Engineer: How does the starting design sit on its target, the bacterial Immunity protein 26?

Target sequence: MAIRKEGAFIEILLPNGMFSYGRILAKASFAFYNIYSENKILDLEFIKNAEIIFINSVYKYAISKNRWIIIGIIELEPNLRVLPMEFIQDTFNYNQIELYDPNTGEIKQSQKSECLGLERAAVWEPEHIEDRIIDYFEGRLNVWYESLKIKD

Starting minibinder: RFEFSPDEQNVVEQLEKKYGIPEDFFENMSPIEFRAFLVEALRRARANDDEELVELLEKQIEELREQ

Here is the predicted structure of the unmutated complex.
């Protein structure tokens, strides 16, 4: 059983046969890199220097059941040691907005203008993350991400 | 519609009971929407000083991460 370690790089074999890459962060969070390749990549520094397209919490079984494979580890750079805030929008009052801090578990009042660029506080299945990655690189809307967008 | 585990069903029953949520509210919810709703519910439980529900939700959210 694979053990989750902060700073580890993960290789994701997508359902369509392409490879993508991610990084293990604190808590249950992962960063996903702007990499979409027909061939495996072994150069961790190349992966590390790619842009991150999104960060989400994902079920631990992505690692523990060997769905995503650890290919090496580099000490996590400072800007990735602090997880970004996530938003909460009340299901019954769309103007009621809070920010969830995944680093501490704290919640504080906010407003829609502060949610730009943030993910909704949620835990993703790895299969849905894989679909989101494919949709991103293929230029399509992702049904799971769309369902989690802030509502007007 | 996805089916709730026994622990998830217990959380759903507490939320329906304590917040008067309609019976069919959870029937149309996708798995990812449900997990997002758990974090929203935690916010409500804390705002209402409902320590029992806070502990239940914190445990459930952590257990989901550990699966």
């Amino acid at each position: 059983m694979a053990i989750r370690k902060e700073g580890a790089f993960i290789e994701i074999l997508l359902p369509n046969g392409m490879f993508s890459y991610g990084r293990i962060l604190a808590k249950a969070s992962f960063a996903f890199y702007n990499i979409y390749s027909e061939n495996k990549i072994l150069d961790l520094e190349f992966i590390k220097n790619a842009e991150i397209i999104f960060i989400n919490s994902v079920y631990k079984y992505a690692i523990s059941k060997n769905r995503w494979i650890i290919i090496g580890i580099i000490e996590l750079e400072p800007n990735l040691r602090v997880l970004p805030m996530e938003f909460i929008q009340d299901t019954f009052n769309y103007n009621q907005i809070e920010l969830y801090d995944p680093n501490t578990g704290e919640i504080k009042q906010s407003q829609k203008s502060e949610c730009l660029g943030l993910e909704r506080a949620a835990v993703w299945e790895p299969e849905h993350i894989e679909d989101r990655i494919i949709d991103y690189f293929e230029g399509r809307l992702n049904v799971w991400y769309e369902s989690l967008k802030i509502k007007d | 519609r996805f089916e709730f585990s026994p622990d998830e069903q217990n959380v759903v029953e507490q939320l329906e009971k304590k917040y008067g949520i309609p019976e069919d509210f959870f029937e149309n919810m996708s798995p990812i929407e449900f997990r997002a709703f758990l974090v929203e519910a935690l916010r409500r439980a804390r705002a209402n000083d409902d320590e029992e529900l806070v502990e239940l939700l914190e445990k459930q959210i952590e257990e989901l991460r550990e699966q």

Analyst: All structures here are computed, and changes in binding reflect a model's assessment of each interface rather than measurements. The binder's third helix makes most of the contact. Its I32 and V39 meet hydrophobic target patches, while E40, R43 and R44 gather around the target's D90. The second helix and the binder's tail flank it.

Engineer: What happens with E to Q at position 40 and R to Q at position 43?

Analyst: That design is expected to be a weaker binder. In the third helix, E40 hydrogen-bonds to the target's T91, and R43 forms salt bridges with its D90 and E98. Glutamine removes both charges, and no reliable pose emerges. Either mutation could be responsible.

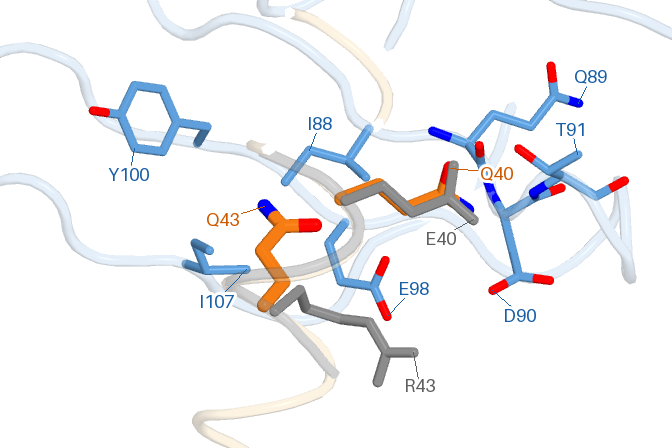
Glutamines 40 and 43 overlaid on the earlier pose near the target's D90, T91 and E98, with old side chains gray, new ones orange and target residues blue. Each close-up shows one of several predicted models, with close polar atoms joined by dashes; only those that persist from model to model count as bonds in the text.

Engineer: And Q to I at position 67?

Analyst: Predicted binding is about the same. This terminal residue gives up the target's Y59 and Y61 and only grazes its K60, while the binder's F37 gains contact with the target's F92. The starting design remains the current lead.

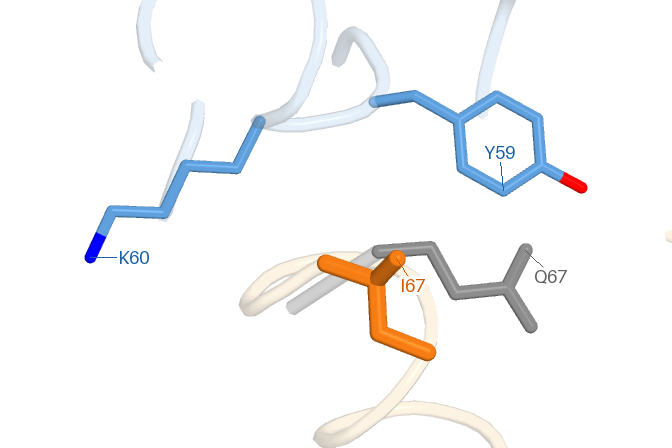
Q to I at position 67, beside the target's Y59 and K60.

Engineer: What about R to H at position 43 with R to M at position 44?

Analyst: It underperforms in silico. Both third-helix arginines pair with the target's acidic D90, and neither replacement is reliably charged. The model cannot place this binder confidently, plausibly because those salt bridges are gone.

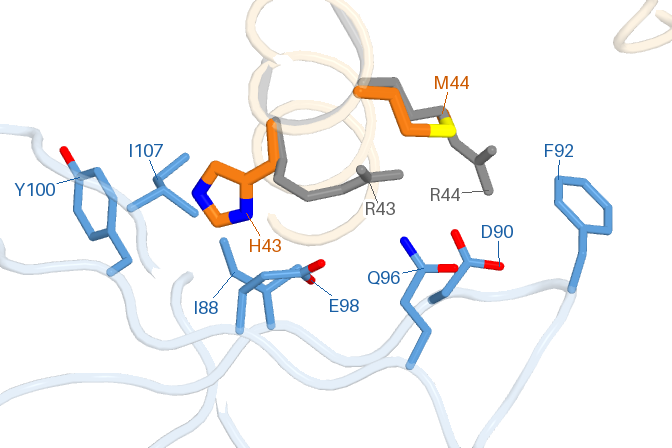
Histidine 43 and methionine 44 overlaid on the earlier pose near the target's D90, F92 and E98.

Engineer: How about V to F at position 39 with R to Y at position 44?

Analyst: The design is predicted to bind much more tightly and becomes the current lead. F39 keeps valine's contacts with the target's I88, Y100 and A121 and also reaches A122 and V123, suggesting that the ring fills the hydrophobic site better. Y44 swaps the salt bridge to D90 for a hydrogen bond. The mutations come together, so neither gets sole credit.

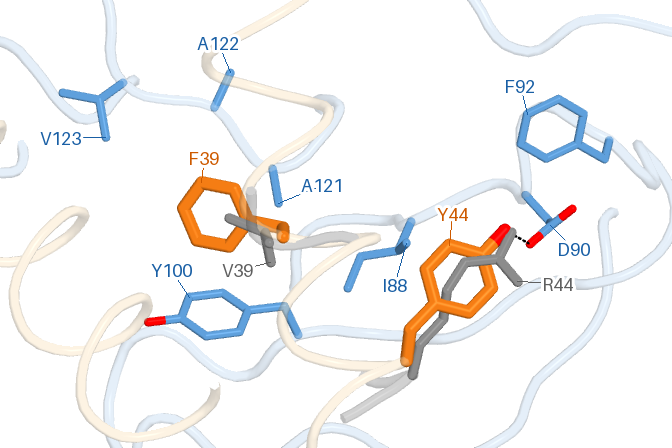
Phenylalanine 39 and tyrosine 44 among the target's I88, D90, Y100 and V123.

Engineer: What does R to K at position 46 do?

Analyst: Expected binding hardly changes, so the current lead stays. Lysine keeps this third-helix position's hydrogen bond to the backbone of the target's G105, so either donor seems adequate.

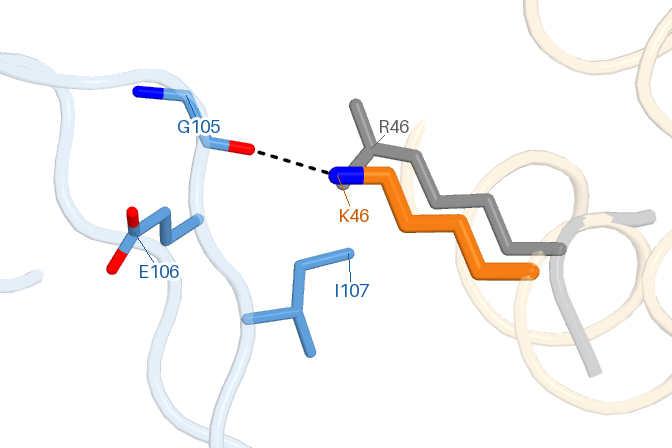
R to K at position 46, near the target's G105.

Engineer: And F to Y at position 39 with R to M at position 46?

Analyst: Together they are predicted to bind more weakly. Y39 keeps the same neighbours but brings a hydroxyl into a largely nonpolar site. M46 loses the G105 hydrogen bond and leans on the target's I107, which the binder's R43 no longer touches. Either could explain the decline.

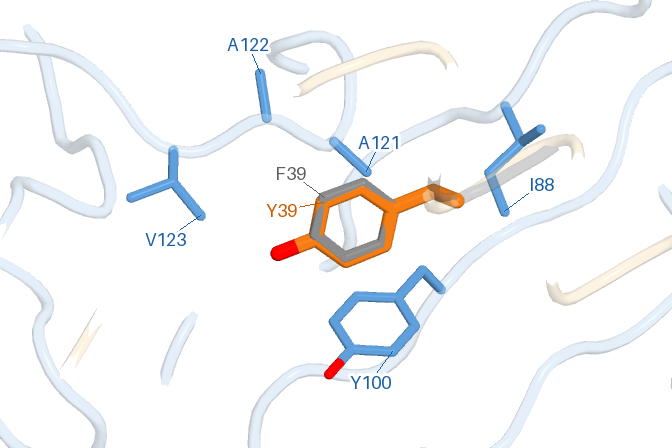
F to Y at position 39, among the target's I88, Y100 and V123.

Engineer: What about R to H at position 43 alone?

Analyst: A far weaker binder is expected. In the current lead, R43 lies against the target's I107 and forms a salt bridge with E98. Histidine is shorter and mostly neutral, and leaves no dependable pose, so arginine's reach and charge probably matter.

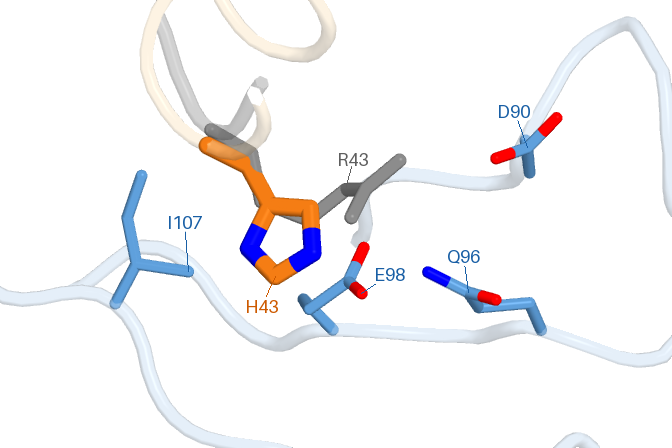
R to H at position 43, near the target's E98 and I107.

Engineer: And E to D at position 66?

Analyst: It performs about equally in silico and is not carried forward. The shorter acid in the fourth helix loses a salt bridge with the target's K60 and merely brushes it, suggesting that this pairing is dispensable.

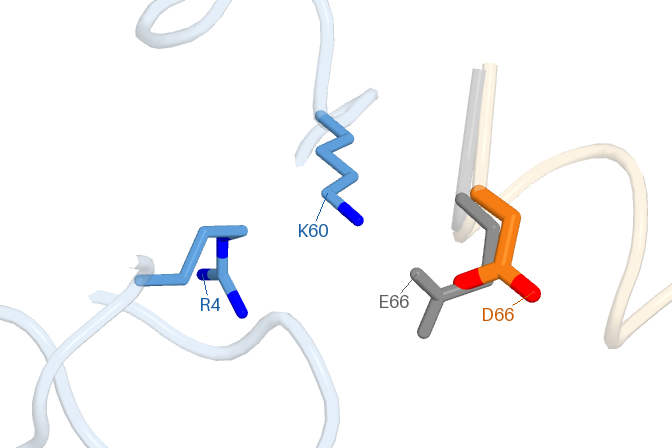
E to D at position 66, near the target's R4 and K60.

Engineer: What of S to T at position 30 with E to P at position 40?

Analyst: This design underperforms badly in silico, and its placement is uncertain. S30, in a loop, only skims the target's W144, whereas E40 hydrogen-bonds to T91 and its backbone. Proline cannot make those bonds and tends to disrupt helices, making it the likelier cause, though it is not tested alone.

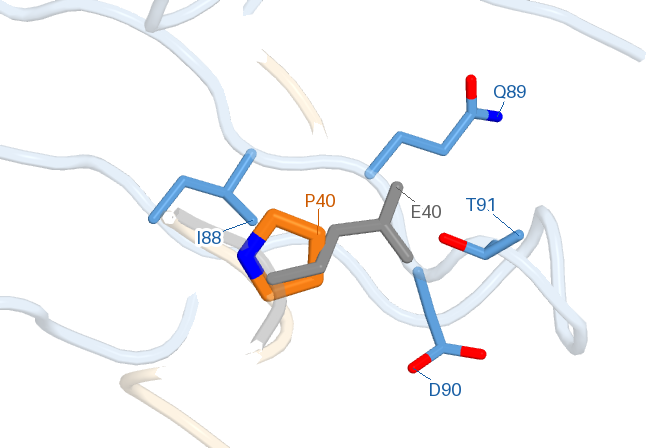
E to P at position 40, beside the target's D90 and T91.

Engineer: How does F to H at position 39 fare?

Analyst: It is predicted to bind far more weakly, with no trustworthy pose. Histidine puts a smaller, polar ring where phenylalanine nestles among the target's I88, Y100 and V123. The site appears to need hydrophobicity, not just a ring.

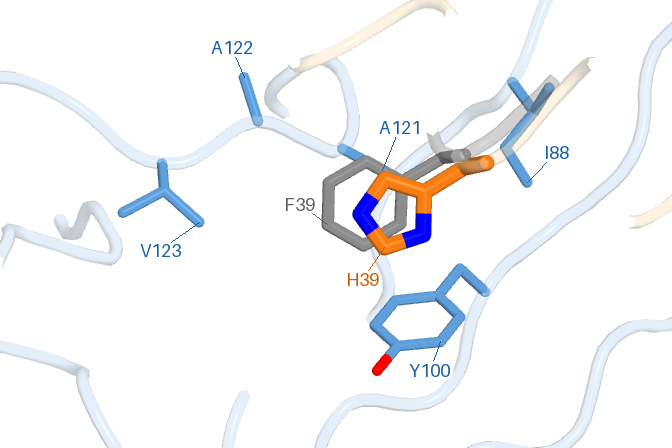
F to H at position 39, among the target's I88, Y100 and V123.

Engineer: And F to W at position 25 with E to R at position 33?

Analyst: Expect a weaker binder. W25, in the second helix, keeps contact with the target's T91 and F92. In the third helix, position 33 leaves the target's S147 and hydrogen-bonds to T91, but brings positive charge near its R120. Repulsion or tryptophan's bulk may be the cost.

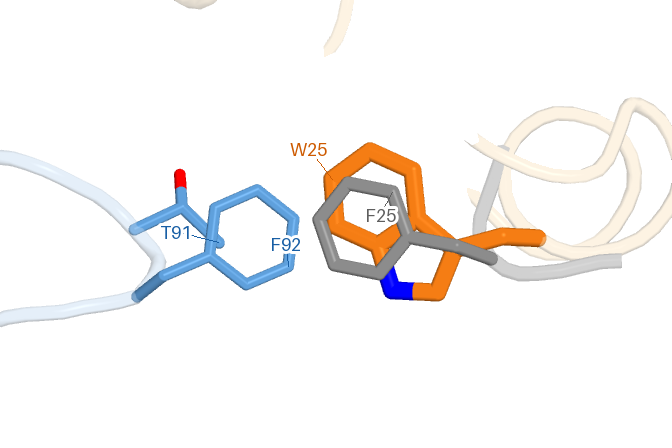
F to W at position 25, against the target's T91 and F92.

Engineer: What about P to I at position 31?

Analyst: It outperforms the current lead in silico and replaces it. At the start of the third helix, proline grazes the target's E125, and isoleucine also brushes H128. The binder's E63 gains a backbone hydrogen bond to the target's K60, while its R35 loses a hydrogen bond to Y59. These contacts don't clearly explain the gain.

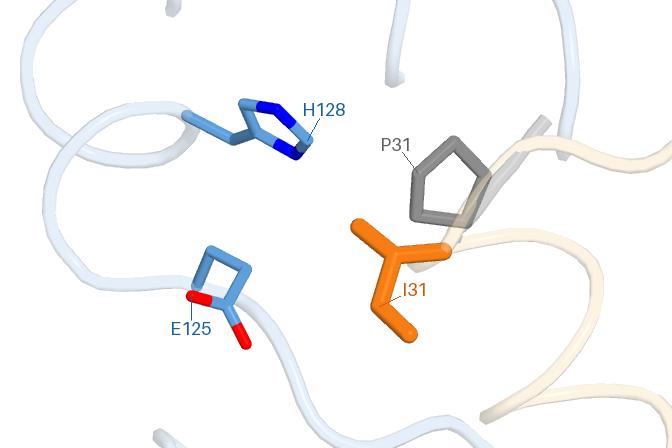
P to I at position 31, near the target's E125 and H128.

Engineer: And I to L at position 32 with R to N at position 35?

Analyst: This is expected to be a stronger binder, and it becomes the current lead. Both sit in the third helix. L32 keeps the hydrophobic contacts with the target's W124, W144 and L148. N35 trades a salt bridge with E125 for hydrogen bonds to Y59 and the V123 backbone. A short amide may fit better there, but leucine's shape or shifted contacts around K60 could also contribute.

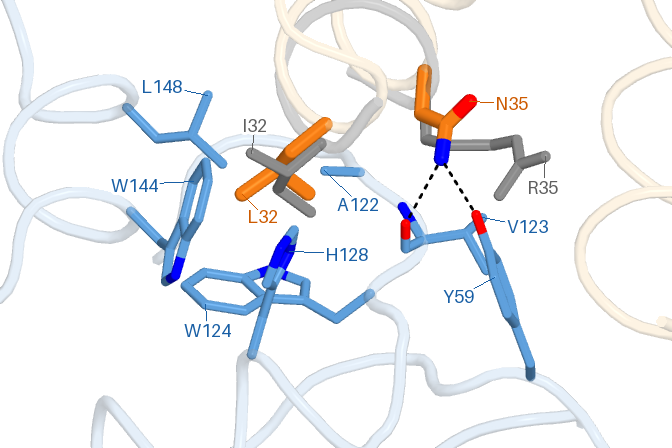
Leucine 32 and asparagine 35 beside the target's Y59, V123, W124 and W144.

Engineer: What happens with D to L at position 7 and R to K at position 65?

Analyst: Predicted binding stays level, and neither is kept. Position 7, in the first helix, has no steady target contact either way. K65, in the fourth, loses the hydrogen bond to the target's Y100 but retains contact with A28, V123 and the K60 backbone, which may suffice.

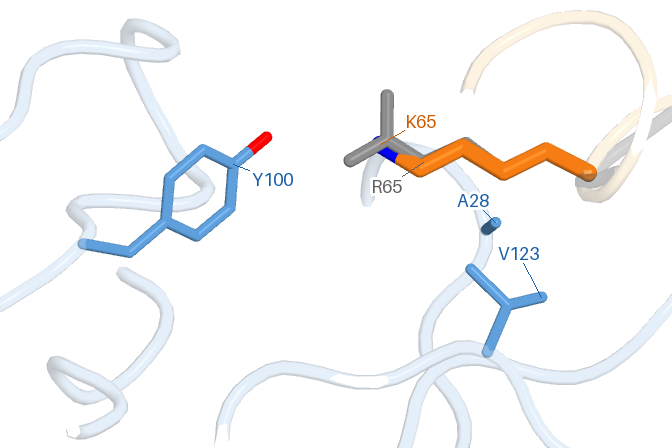
R to K at position 65, near the target's A28, Y100 and V123.

Engineer: And V to I at position 11 with L to V at position 64?

Analyst: There is little difference in silico, so the current lead holds. Position 11, in the first helix, stays off the interface. In the fourth, V64 still meets the target's Y59 and V123, so a smaller hydrophobic residue seems tolerated.

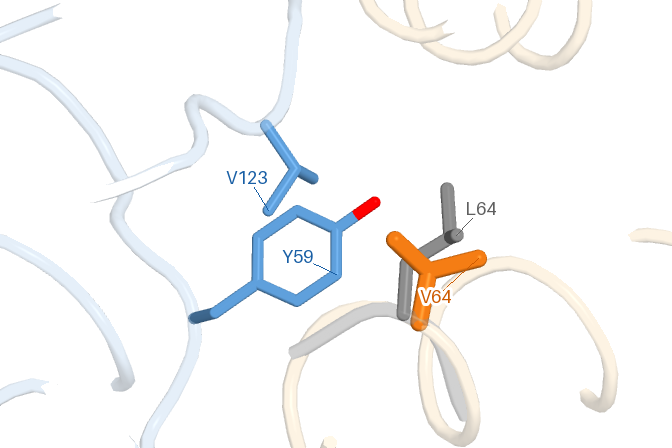
L to V at position 64, beside the target's Y59 and V123.

Engineer: What about L to D at position 32 with E to M at position 33?

Analyst: Much weaker binding is predicted. D32 abandons the target's W124, W144 and L148 to hydrogen-bond with H128, and the binder's tail loses backbone bonds to K60. M33 still touches S147. A charge facing that hydrophobic patch is the likelier cause, though the mutations are not separated.

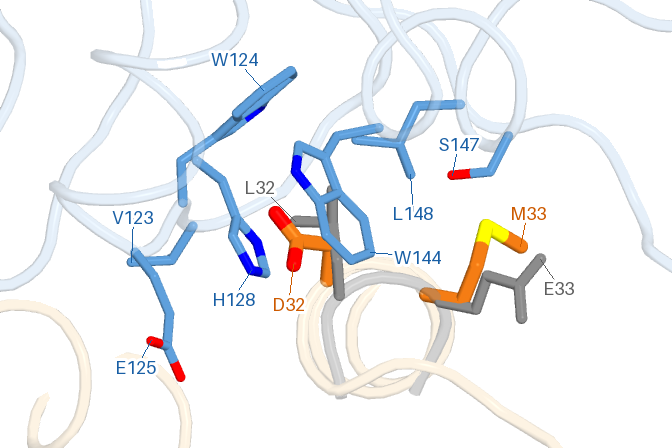
Aspartate 32 and methionine 33 near the target's W124, H128, W144 and S147.

Engineer: Which design is best overall?

Analyst: The one carrying I31, L32, N35, F39 and Y44. It has a confidently modelled interface and is predicted to bind far more tightly than the start.

Final sequence: RFEFSPDEQNVVEQLEKKYGIPEDFFENMSILEFNAFLFEALRYARANDDEELVELLEKQIEELREQ

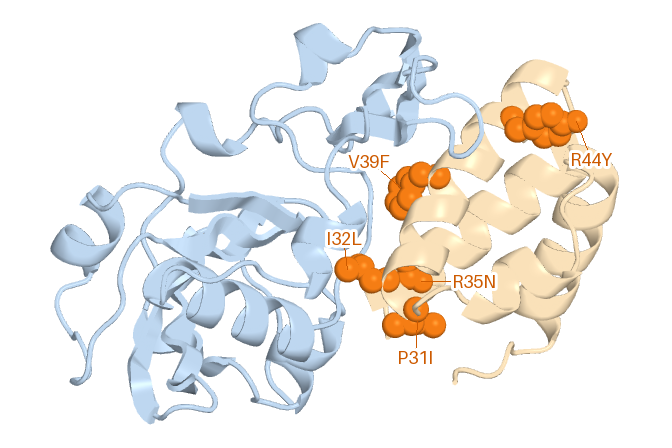
The final complex, with the target pale blue, the binder pale orange and the changed side chains as orange spheres.

Engineer: What does this target want from a binder?

Analyst: The predictions favor an intact third helix with phenylalanine at 39 against the target's I88, Y100 and V123, and arginine at 43 reaching E98. With less certainty, since the mutations are paired, they favor an aliphatic residue at 32 against the target's tryptophans, asparagine at 35 bonding to Y59 and V123, glutamate at 40 holding T91, and arginine or lysine at 46 for G105. Isoleucine is preferred to proline at 31, while positions 64 to 67 tolerate modest changes. The predictions argue against histidine at 39 or 43 and, more tentatively, against aspartate at 32, proline at 40 and positive charge near the target's R120.